A lysine projected from a helix of the target, the YlxR domain-containing protein from Brockia lithotrophica, and the starting nanobody met both its greasy stem and its charged tip with CDR3. The structures and the direction of every change in binding came from computation, and none was checked by experiment. Residues are numbered sequentially along each chain, not by an antibody scheme.

Target sequence: MKHVPMRTCIGCGEERPKASLVRLVRTPEGDIAVDPTGRRPGRGAYLCPSRECFQRARKRRAFSRAFRMEVSEETLVKLEAEWEAYLRAREAEATSDPSGKIYAADAARGSAERGERSAPVGEET

Starting nanobody: QVQLQESGGGLVQPGGSLRLSCAASGRISSDALMSWFRQAPGKEREFVATAYVNGDKAFYADSVQGRFTVSRDNAKNTVYLQMNSLKPEDTAVYYCAIIQYKSPYYSKLYWGQGTQVTVSS

The predicted pose of the binder on its target:
Amino acid sequence: MKHVPMRTCIGCGEERPKASLVRLVRTPEGDIAVDPTGRRPGRGAYLCPSRECFQRARKRRAFSRAFRMEVSEETLVKLEAEWEAYLRAREAEATSDPSGKIYAADAARGSAERGERSAPVGEET
Amino acid sequence: QVQLQESGGGLVQPGGSLRLSCAASGRISSDALMSWFRQAPGKEREFVATAYVNGDKAFYADSVQGRFTVSRDNAKNTVYLQMNSLKPEDTAVYYCAIIQYKSPYYSKLYWGQGTQVTVSS
Repeated sequence: MKHVPMRTCIGCGEERPKASLVRLVRTPEGDIAVDPTGRRPGRGAYLCPSRECFQRARKRRAFSRAFRMEVSEETLVKLEAEWEAYLRAREAEATSDPSGKIYAADAARGSAERGERSAPVGEET
Repeated sequence: QVQLQESGGGLVQPGGSLRLSCAASGRISSDALMSWFRQAPGKEREFVATAYVNGDKAFYADSVQGRFTVSRDNAKNTVYLQMNSLKPEDTAVYYCAIIQYKSPYYSKLYWGQGTQVTVSS
């Protein structure tokens, strides 16, 4: 029988298969970033791919415990914006291509590298 | 190096609408995130919406989904938050923020000063 690696979600506290969780990583600069493929170096922690578990982790100060650092309001603001973008991009990929891979930094870069939309939604007049 | 100024706040009756603006000066990379947050008196700051500067999609908190819409005018380097069907619970100071990626390992956050939205009930 193959070993199934298990990790604990820092939001809800439940132990789950690692593959069902999203890795967060402490960067060398002291930020916390989303690491969907698990390839980024650094101390990692795991979170269910849900807004609920993110909010639980934030309110319980779980990021500070998991990463052994003081987590500034600035770090939390950046992480929350990245998390929201990641979850919605993940939902879209799940409906069209469940095999897709999404990095938080790559997701931001990917929009720039794919070229620009010729008419943003807000340019009506 | 990036400076943000919100405007468009004010007093509005429940069910009304407001449009907030966030004007940016300085160079903004095309892979940046522009986000809206709000903070009501006595409450923690909460996420409202985010969008990639060069993207065509925006992402919203559940509490505002379907009522708020992000749009932008690239010629004016300005992002908008159209707020419809306003409720007293939407009363807060609204902040625009830009998250600009400097490397795969570092991003920088810029804030505006905030604009007050008051929905009287």

That lysine, Lys78, was contacted by the binder's Ile99, Ser107 and Leu109. Nearby, framework residues Phe37 and Trp111 covered the target's Val77, while Glu44, Arg45 and Asp62 formed salt bridges with the target's Arg58, Glu73 and Arg88, respectively. This design was the first running best.

The first step, Phe59→Val in CDR2, was predicted to bind far more weakly. The ring had rested against the target's Ala85 and Arg88, and the variant could not be placed reliably on the target. Valine's shorter reach may have left a gap in this arrangement.

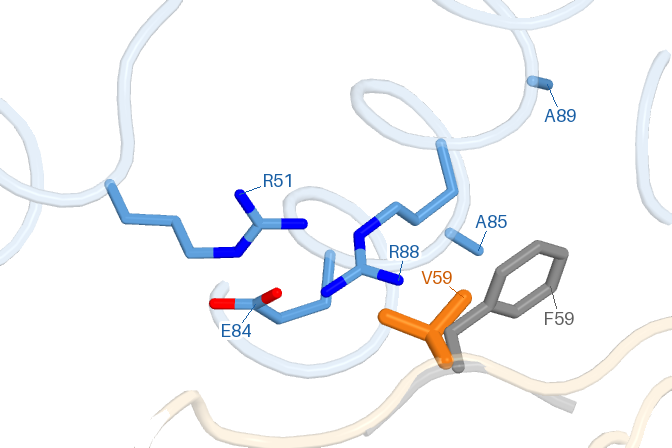
Phe59→Val is overlaid on the earlier pose near target Ala85 and Arg88, with the old side chain gray, the new one orange and target residues blue. Each close-up shows one of several predicted models, with close polar atoms joined by dashes; a bond that most other predictions lack is treated as absent in the text.

Tyr106→Phe, in CDR3, was expected to hurt greatly. Tyrosine had lain against the target's Glu29, and without its hydroxyl no dependable binding mode emerged. That hydroxyl had no identified hydrogen bond, so the contacts did not explain the loss.

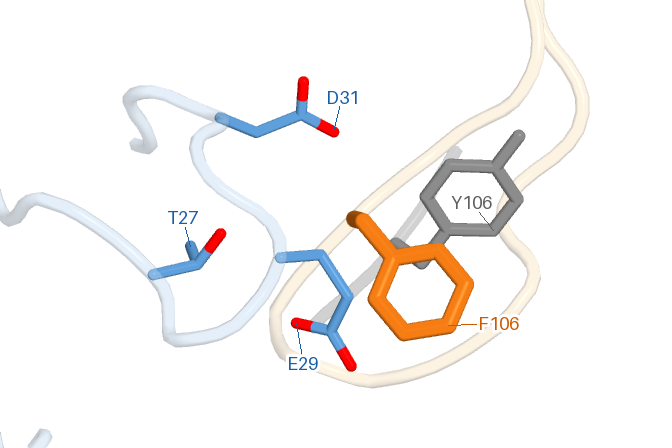
Tyr106→Phe is superimposed on the earlier pose beside target Thr27, Glu29 and Asp31.

With Tyr52→Phe in CDR2, the nanobody was predicted to bind much worse. The original ring had covered the target's Ala85, which phenylalanine should also be able to do, yet the variant's position was uncertain. The hydroxyl may have mattered in a way the packing did not reveal.

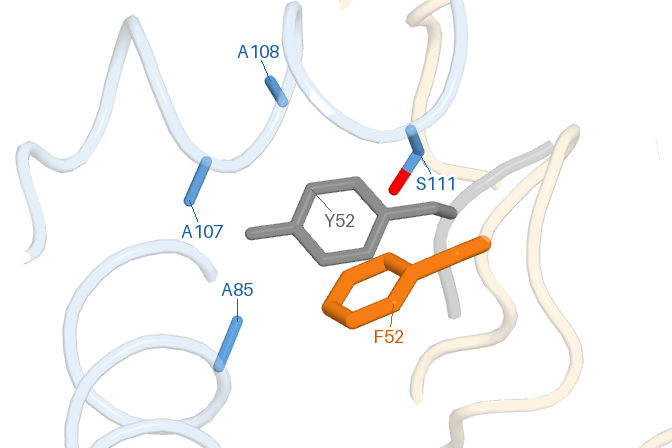
Tyr52→Phe is laid onto the earlier pose near target Ala85, Ala108 and Ser111.

Tyr101→Phe, in CDR3, gave what was expected to be a much weaker binder. Tyrosine had packed against the target's Glu82 and Ala108, whereas the variant found no convincing fit. A polar tip may suit the edge of a glutamate better than a bare ring does.

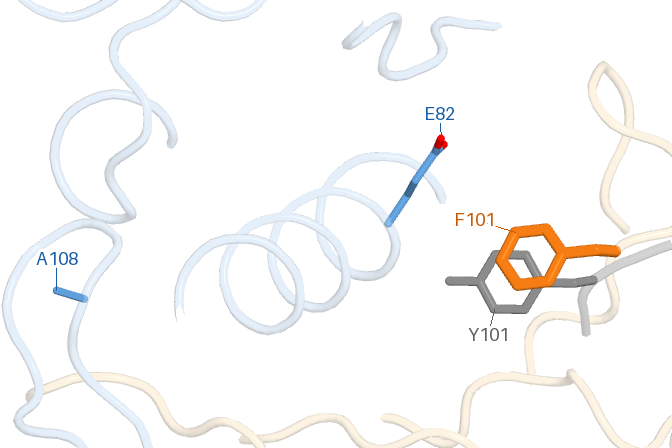
Tyr101→Phe is shown with target Glu82 and Ala108.

The next step, Tyr52→Ile, was predicted to weaken binding sharply. The contact with target Ala85 gave way to an unresolved complex. Since neither a plain ring nor a branched aliphatic group had substituted for tyrosine, hydrophobicity alone seemed insufficient here.

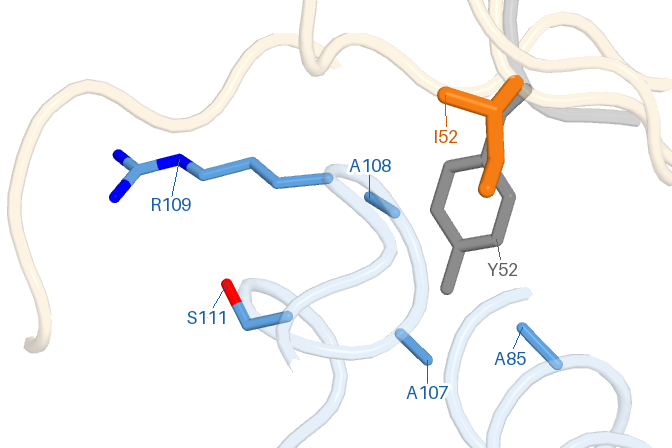
Tyr52→Ile is shown near target Ala85, Ala108 and Arg109.

Met34→Val in CDR1, Lys57→Glu and Phe59→Val in CDR2, and Tyr106→Phe in CDR3 were together predicted to bind far more tightly. Position 34 had no steady target contact before or after. Lys57 had none either, but Glu57 formed a salt bridge with the target's Arg88. Val59 packed against Glu84 and Arg88 of the target, where the ring had met Ala85 and Arg88, and Phe106 stayed on Glu29. The nanobody shifted, giving its Tyr60 a backbone hydrogen bond and its Asp62 a salt bridge, both with the target's Arg51.

Replacing a positive charge with a negative one beside an arginine was a plausible source of the gain, although it was never isolated. Val59 and Phe106 had each been unfavorable alone, so their effects evidently depended on the accompanying changes. All four mutations were carried forward in the new running best.

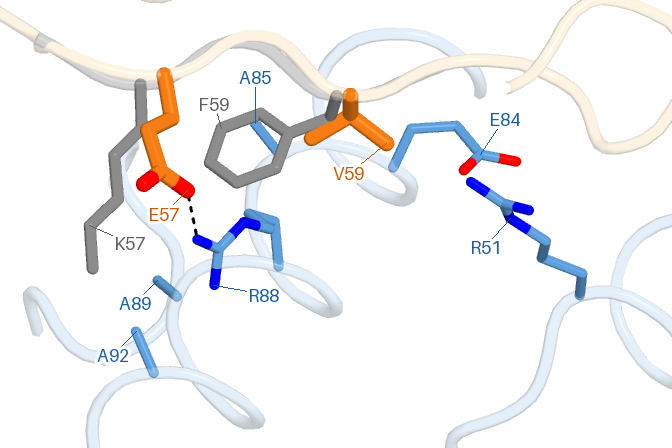
Phe59→Val and Lys57→Glu are shown with target Arg51, Glu84 and Arg88.

Combining Ser35→Asn in CDR1, Tyr52→Arg in CDR2, and Tyr101→Arg and Phe106→Ile in CDR3 was expected to hurt badly. In the running best, Ser35 only grazed the target's Ala81, and Phe106 lay on Glu29. Both tyrosines packed against the target's Arg109, with Tyr52 also hydrogen-bonding to it and covering Ala85. The variant had no trustworthy placement, perhaps because it brought two positive charges toward that arginine.

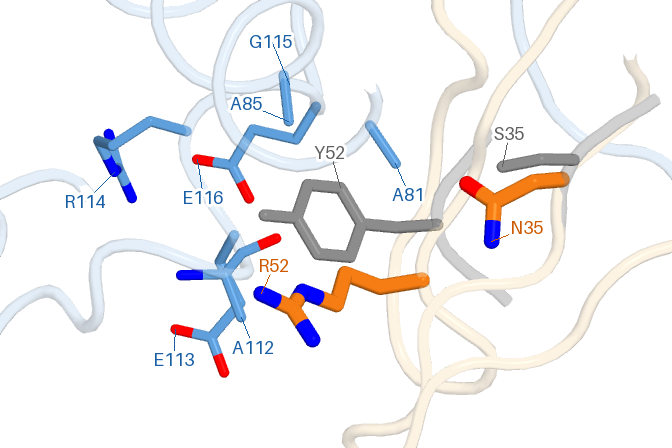
Tyr52→Arg and Ser35→Asn are shown with target Ala81, Ala85 and Glu113.

A step pairing Glu57→Asn in CDR2 with Tyr105→Lys, Ser107→Asp and Leu109→Tyr in CDR3 was predicted to bind far worse. It removed the charge facing the target's Arg88, the ring on Pro41, the serine hydrogen-bonded to Lys78, and the leucine nestled among Glu74, Val77 and Lys78. Aspartate might seem a natural partner for that lysine, but no credible complex formed, and its effect could not be separated from the others.

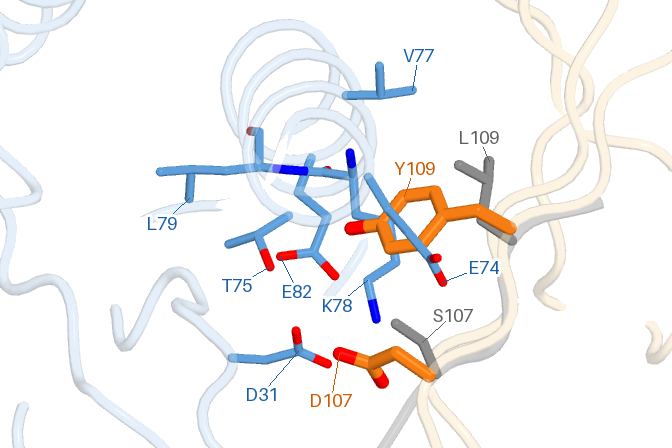
Leu109→Tyr and Ser107→Asp are overlaid on the earlier pose near target Asp31, Glu74, Val77 and Lys78.

Asp31→Tyr in CDR1, Tyr52→Val and Asn54→Ser in CDR2, and Tyr101→Thr in CDR3 produced what was expected to be a far weaker binder. The binder's positions 31 and 54 had made no lasting contact, and Ser54 still made none. Tyr31 and Val52 merely brushed the target's Tyr103, and Thr101 barely reached its Ala105 and Ala107. The tyrosines' hold on target Arg109 was gone, and the shifted nanobody also lost its links to Arg51 and Ser107's hydrogen bond to Lys78. The short replacements probably could not span the distance the rings had covered.

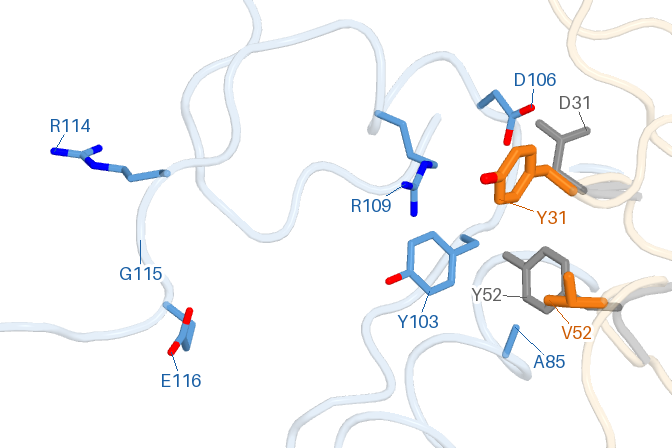
Tyr52→Val and Asp31→Tyr are shown with target Ala85, Tyr103 and Arg109.

The combination of Asp31→Ser and Leu33→Met in CDR1, Tyr52→Ile in CDR2 and Phe106→Pro in CDR3 was predicted to bind more weakly. Position 31 stayed out of steady contact, and Met33 kept leucine's contact with target Ala81 but not with Glu82. Ile52 no longer held Ala85 or Arg109, while Pro106 lay against Lys78 instead of Glu29. As the nanobody moved, it lost Glu57's salt bridge to Arg88 and the hydrogen bonds from Tyr60 to Arg51 and Ser107 to Lys78. The damage thus appeared to extend well beyond the mutated positions.

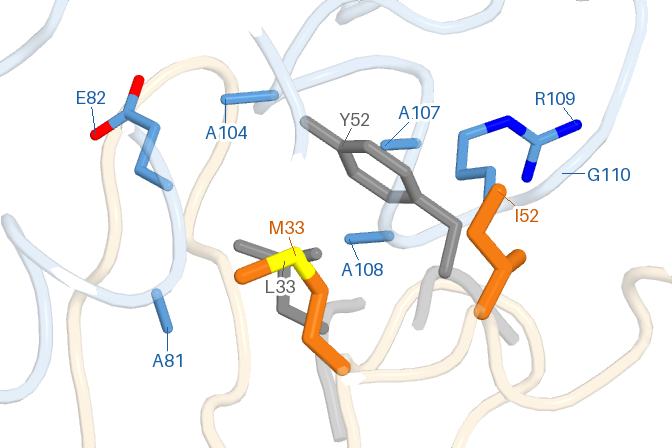
Tyr52→Ile and Leu33→Met are shown with target Ala81, Glu82 and Arg109.

Asp31→Ala in CDR1, Val59→Ala in CDR2, and Phe106→Gly and Leu109→Tyr in CDR3 were jointly expected to hurt severely. The binder's Asp31 had no stable partner, but the other mutations trimmed the side chain on target Glu84 and Arg88, removed the one on Glu29, and enlarged the one beside Val77 and Lys78. Lost packing, a looser loop or crowding could each explain why the variant never settled on the target.

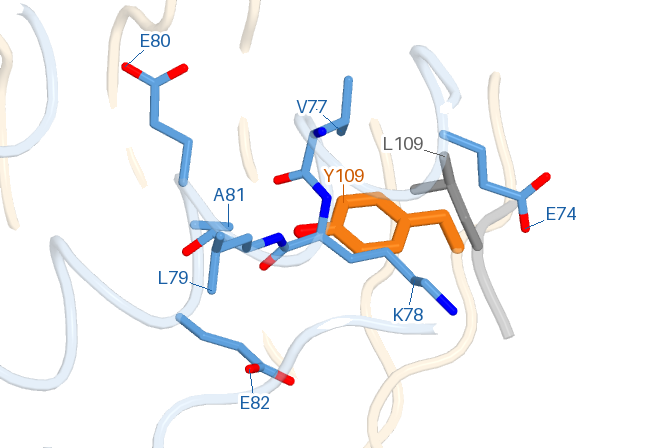
Leu109→Tyr is superimposed on the earlier pose among target Glu74, Val77 and Lys78.

With Ser35→Gly in CDR1, Thr50→Met in CDR2, and Tyr101→Thr and Leu109→Pro in CDR3, binding was predicted to be much worse. The original residues had respectively skimmed the target's Ala81 and packed against Ala85, Arg109 and the patch around Val77. No reliable arrangement replaced these contacts. Methionine may have been too long for the space over Ala85, and proline may have distorted the base of CDR3.

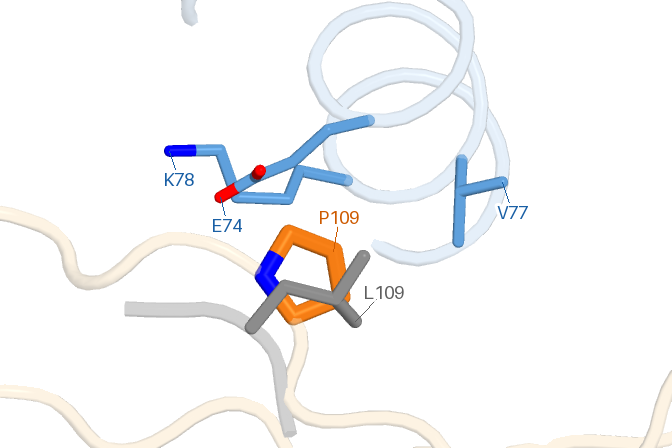
Leu109→Pro is laid onto the earlier pose beside target Glu74, Val77 and Lys78.

Asn54→Gly in CDR2, together with Tyr105→Phe, Ser107→Lys and Leu109→Ile in CDR3, was expected to yield a much weaker binder. Asn54 had no regular target contact, and the replacements at 105 and 109 conserved the kind of chemistry that had met Pro41 and the Val77 patch. Lys107, however, put a positive charge where serine had hydrogen-bonded to the target's Lys78. Repulsion was a reasonable suspect, but the complex was too uncertain to show it.

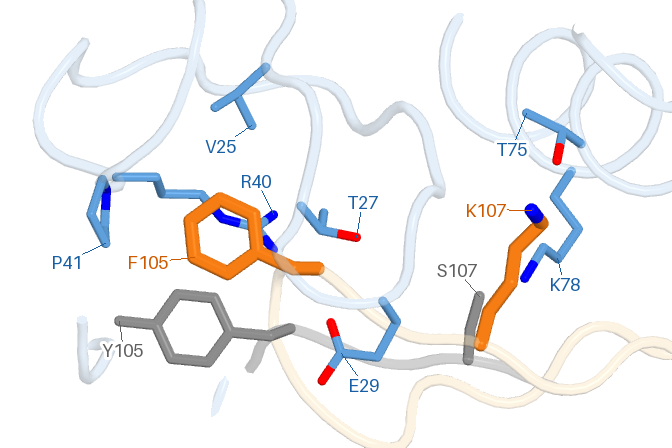
Ser107→Lys and Tyr105→Phe are overlaid on the earlier pose near target Glu29, Pro41 and Lys78.

Glu57→Asp, in CDR2, was predicted to leave binding about the same. The shorter side chain retained the salt bridge to the target's Arg88, suggesting that its exact length mattered little while the charge remained. The running best kept Glu57.

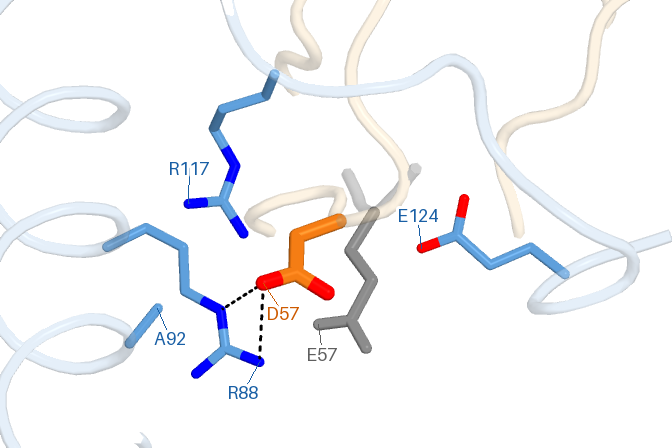
Glu57→Asp is shown with target Arg88 and Ala92.

Tyr105→Asn, in CDR3, was predicted to bind better. Tyrosine had leaned on the target's Pro41, whereas asparagine tucked against Thr27, Pro28 and Glu29, with a backbone hydrogen bond to Thr27 and a hydrogen bond to Arg40. The nanobody shifted, adding packing from its Tyr52 to target Ala104 and its Tyr101 to Ala108, and a hydrogen bond from its Ser103 to Glu29. A compact amide probably fitted these polar loops more closely than the ring had. This mutation was kept.

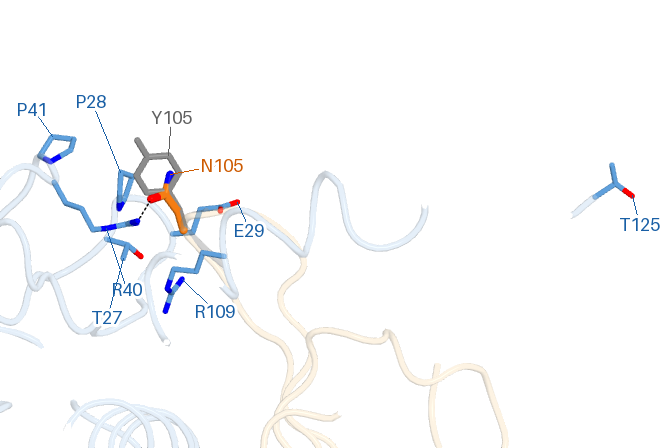
Tyr105→Asn is shown with target Thr27, Pro28, Glu29, Arg40 and Pro41.

That design was the best overall, carrying Met34→Val, Lys57→Glu, Phe59→Val, Tyr105→Asn and Tyr106→Phe. It had a confidently modelled interface and was predicted to bind far more tightly than the starting nanobody.

Final sequence: QVQLQESGGGLVQPGGSLRLSCAASGRISSDALVSWFRQAPGKEREFVATAYVNGDEAVYADSVQGRFTVSRDNAKNTVYLQMNSLKPEDTAVYYCAIIQYKSPNFSKLYWGQGTQVTVSS

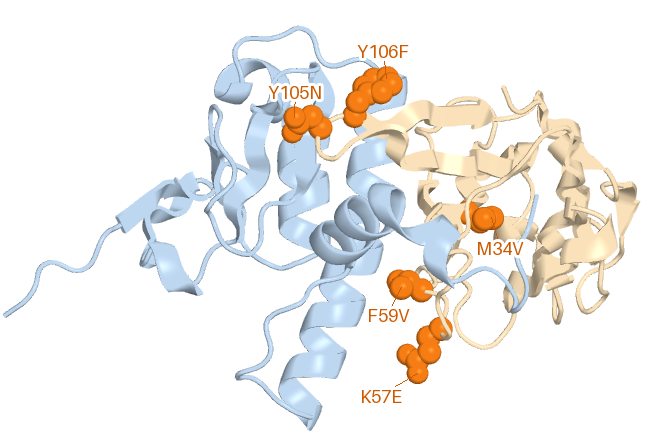
The final complex shows the target in pale blue and the binder in pale orange, with side chains that differ from the start as orange spheres.

Against this target, the predictions favored hydrophobic cover for Val77 and the stem of Lys78, supplied by binder Phe37, Ile99, Leu109 and Trp111, with Ser107 hydrogen-bonding to the target's Lys78 and Asp31. They favored acids facing the target's arginines: glutamate or aspartate at 57 for Arg88, Asp62 for Arg51 and Glu44 for Arg58. The binder's Arg45 answered the acidic Glu73 and Glu80. Tyrosines at 52 and 101 suited the alanine-rich surface around target Arg109, and asparagine at 105 suited the loops bearing Thr27 and Arg40.

The predictions argued against replacing either of those tyrosines and, less certainly because the mutations came in groups, against altering Ser107 or Leu109 or placing positive charges near the target's Lys78 and Arg109. Val59 and Phe106 were favored only in the company of Val34 and Glu57, so those four are best carried as a set.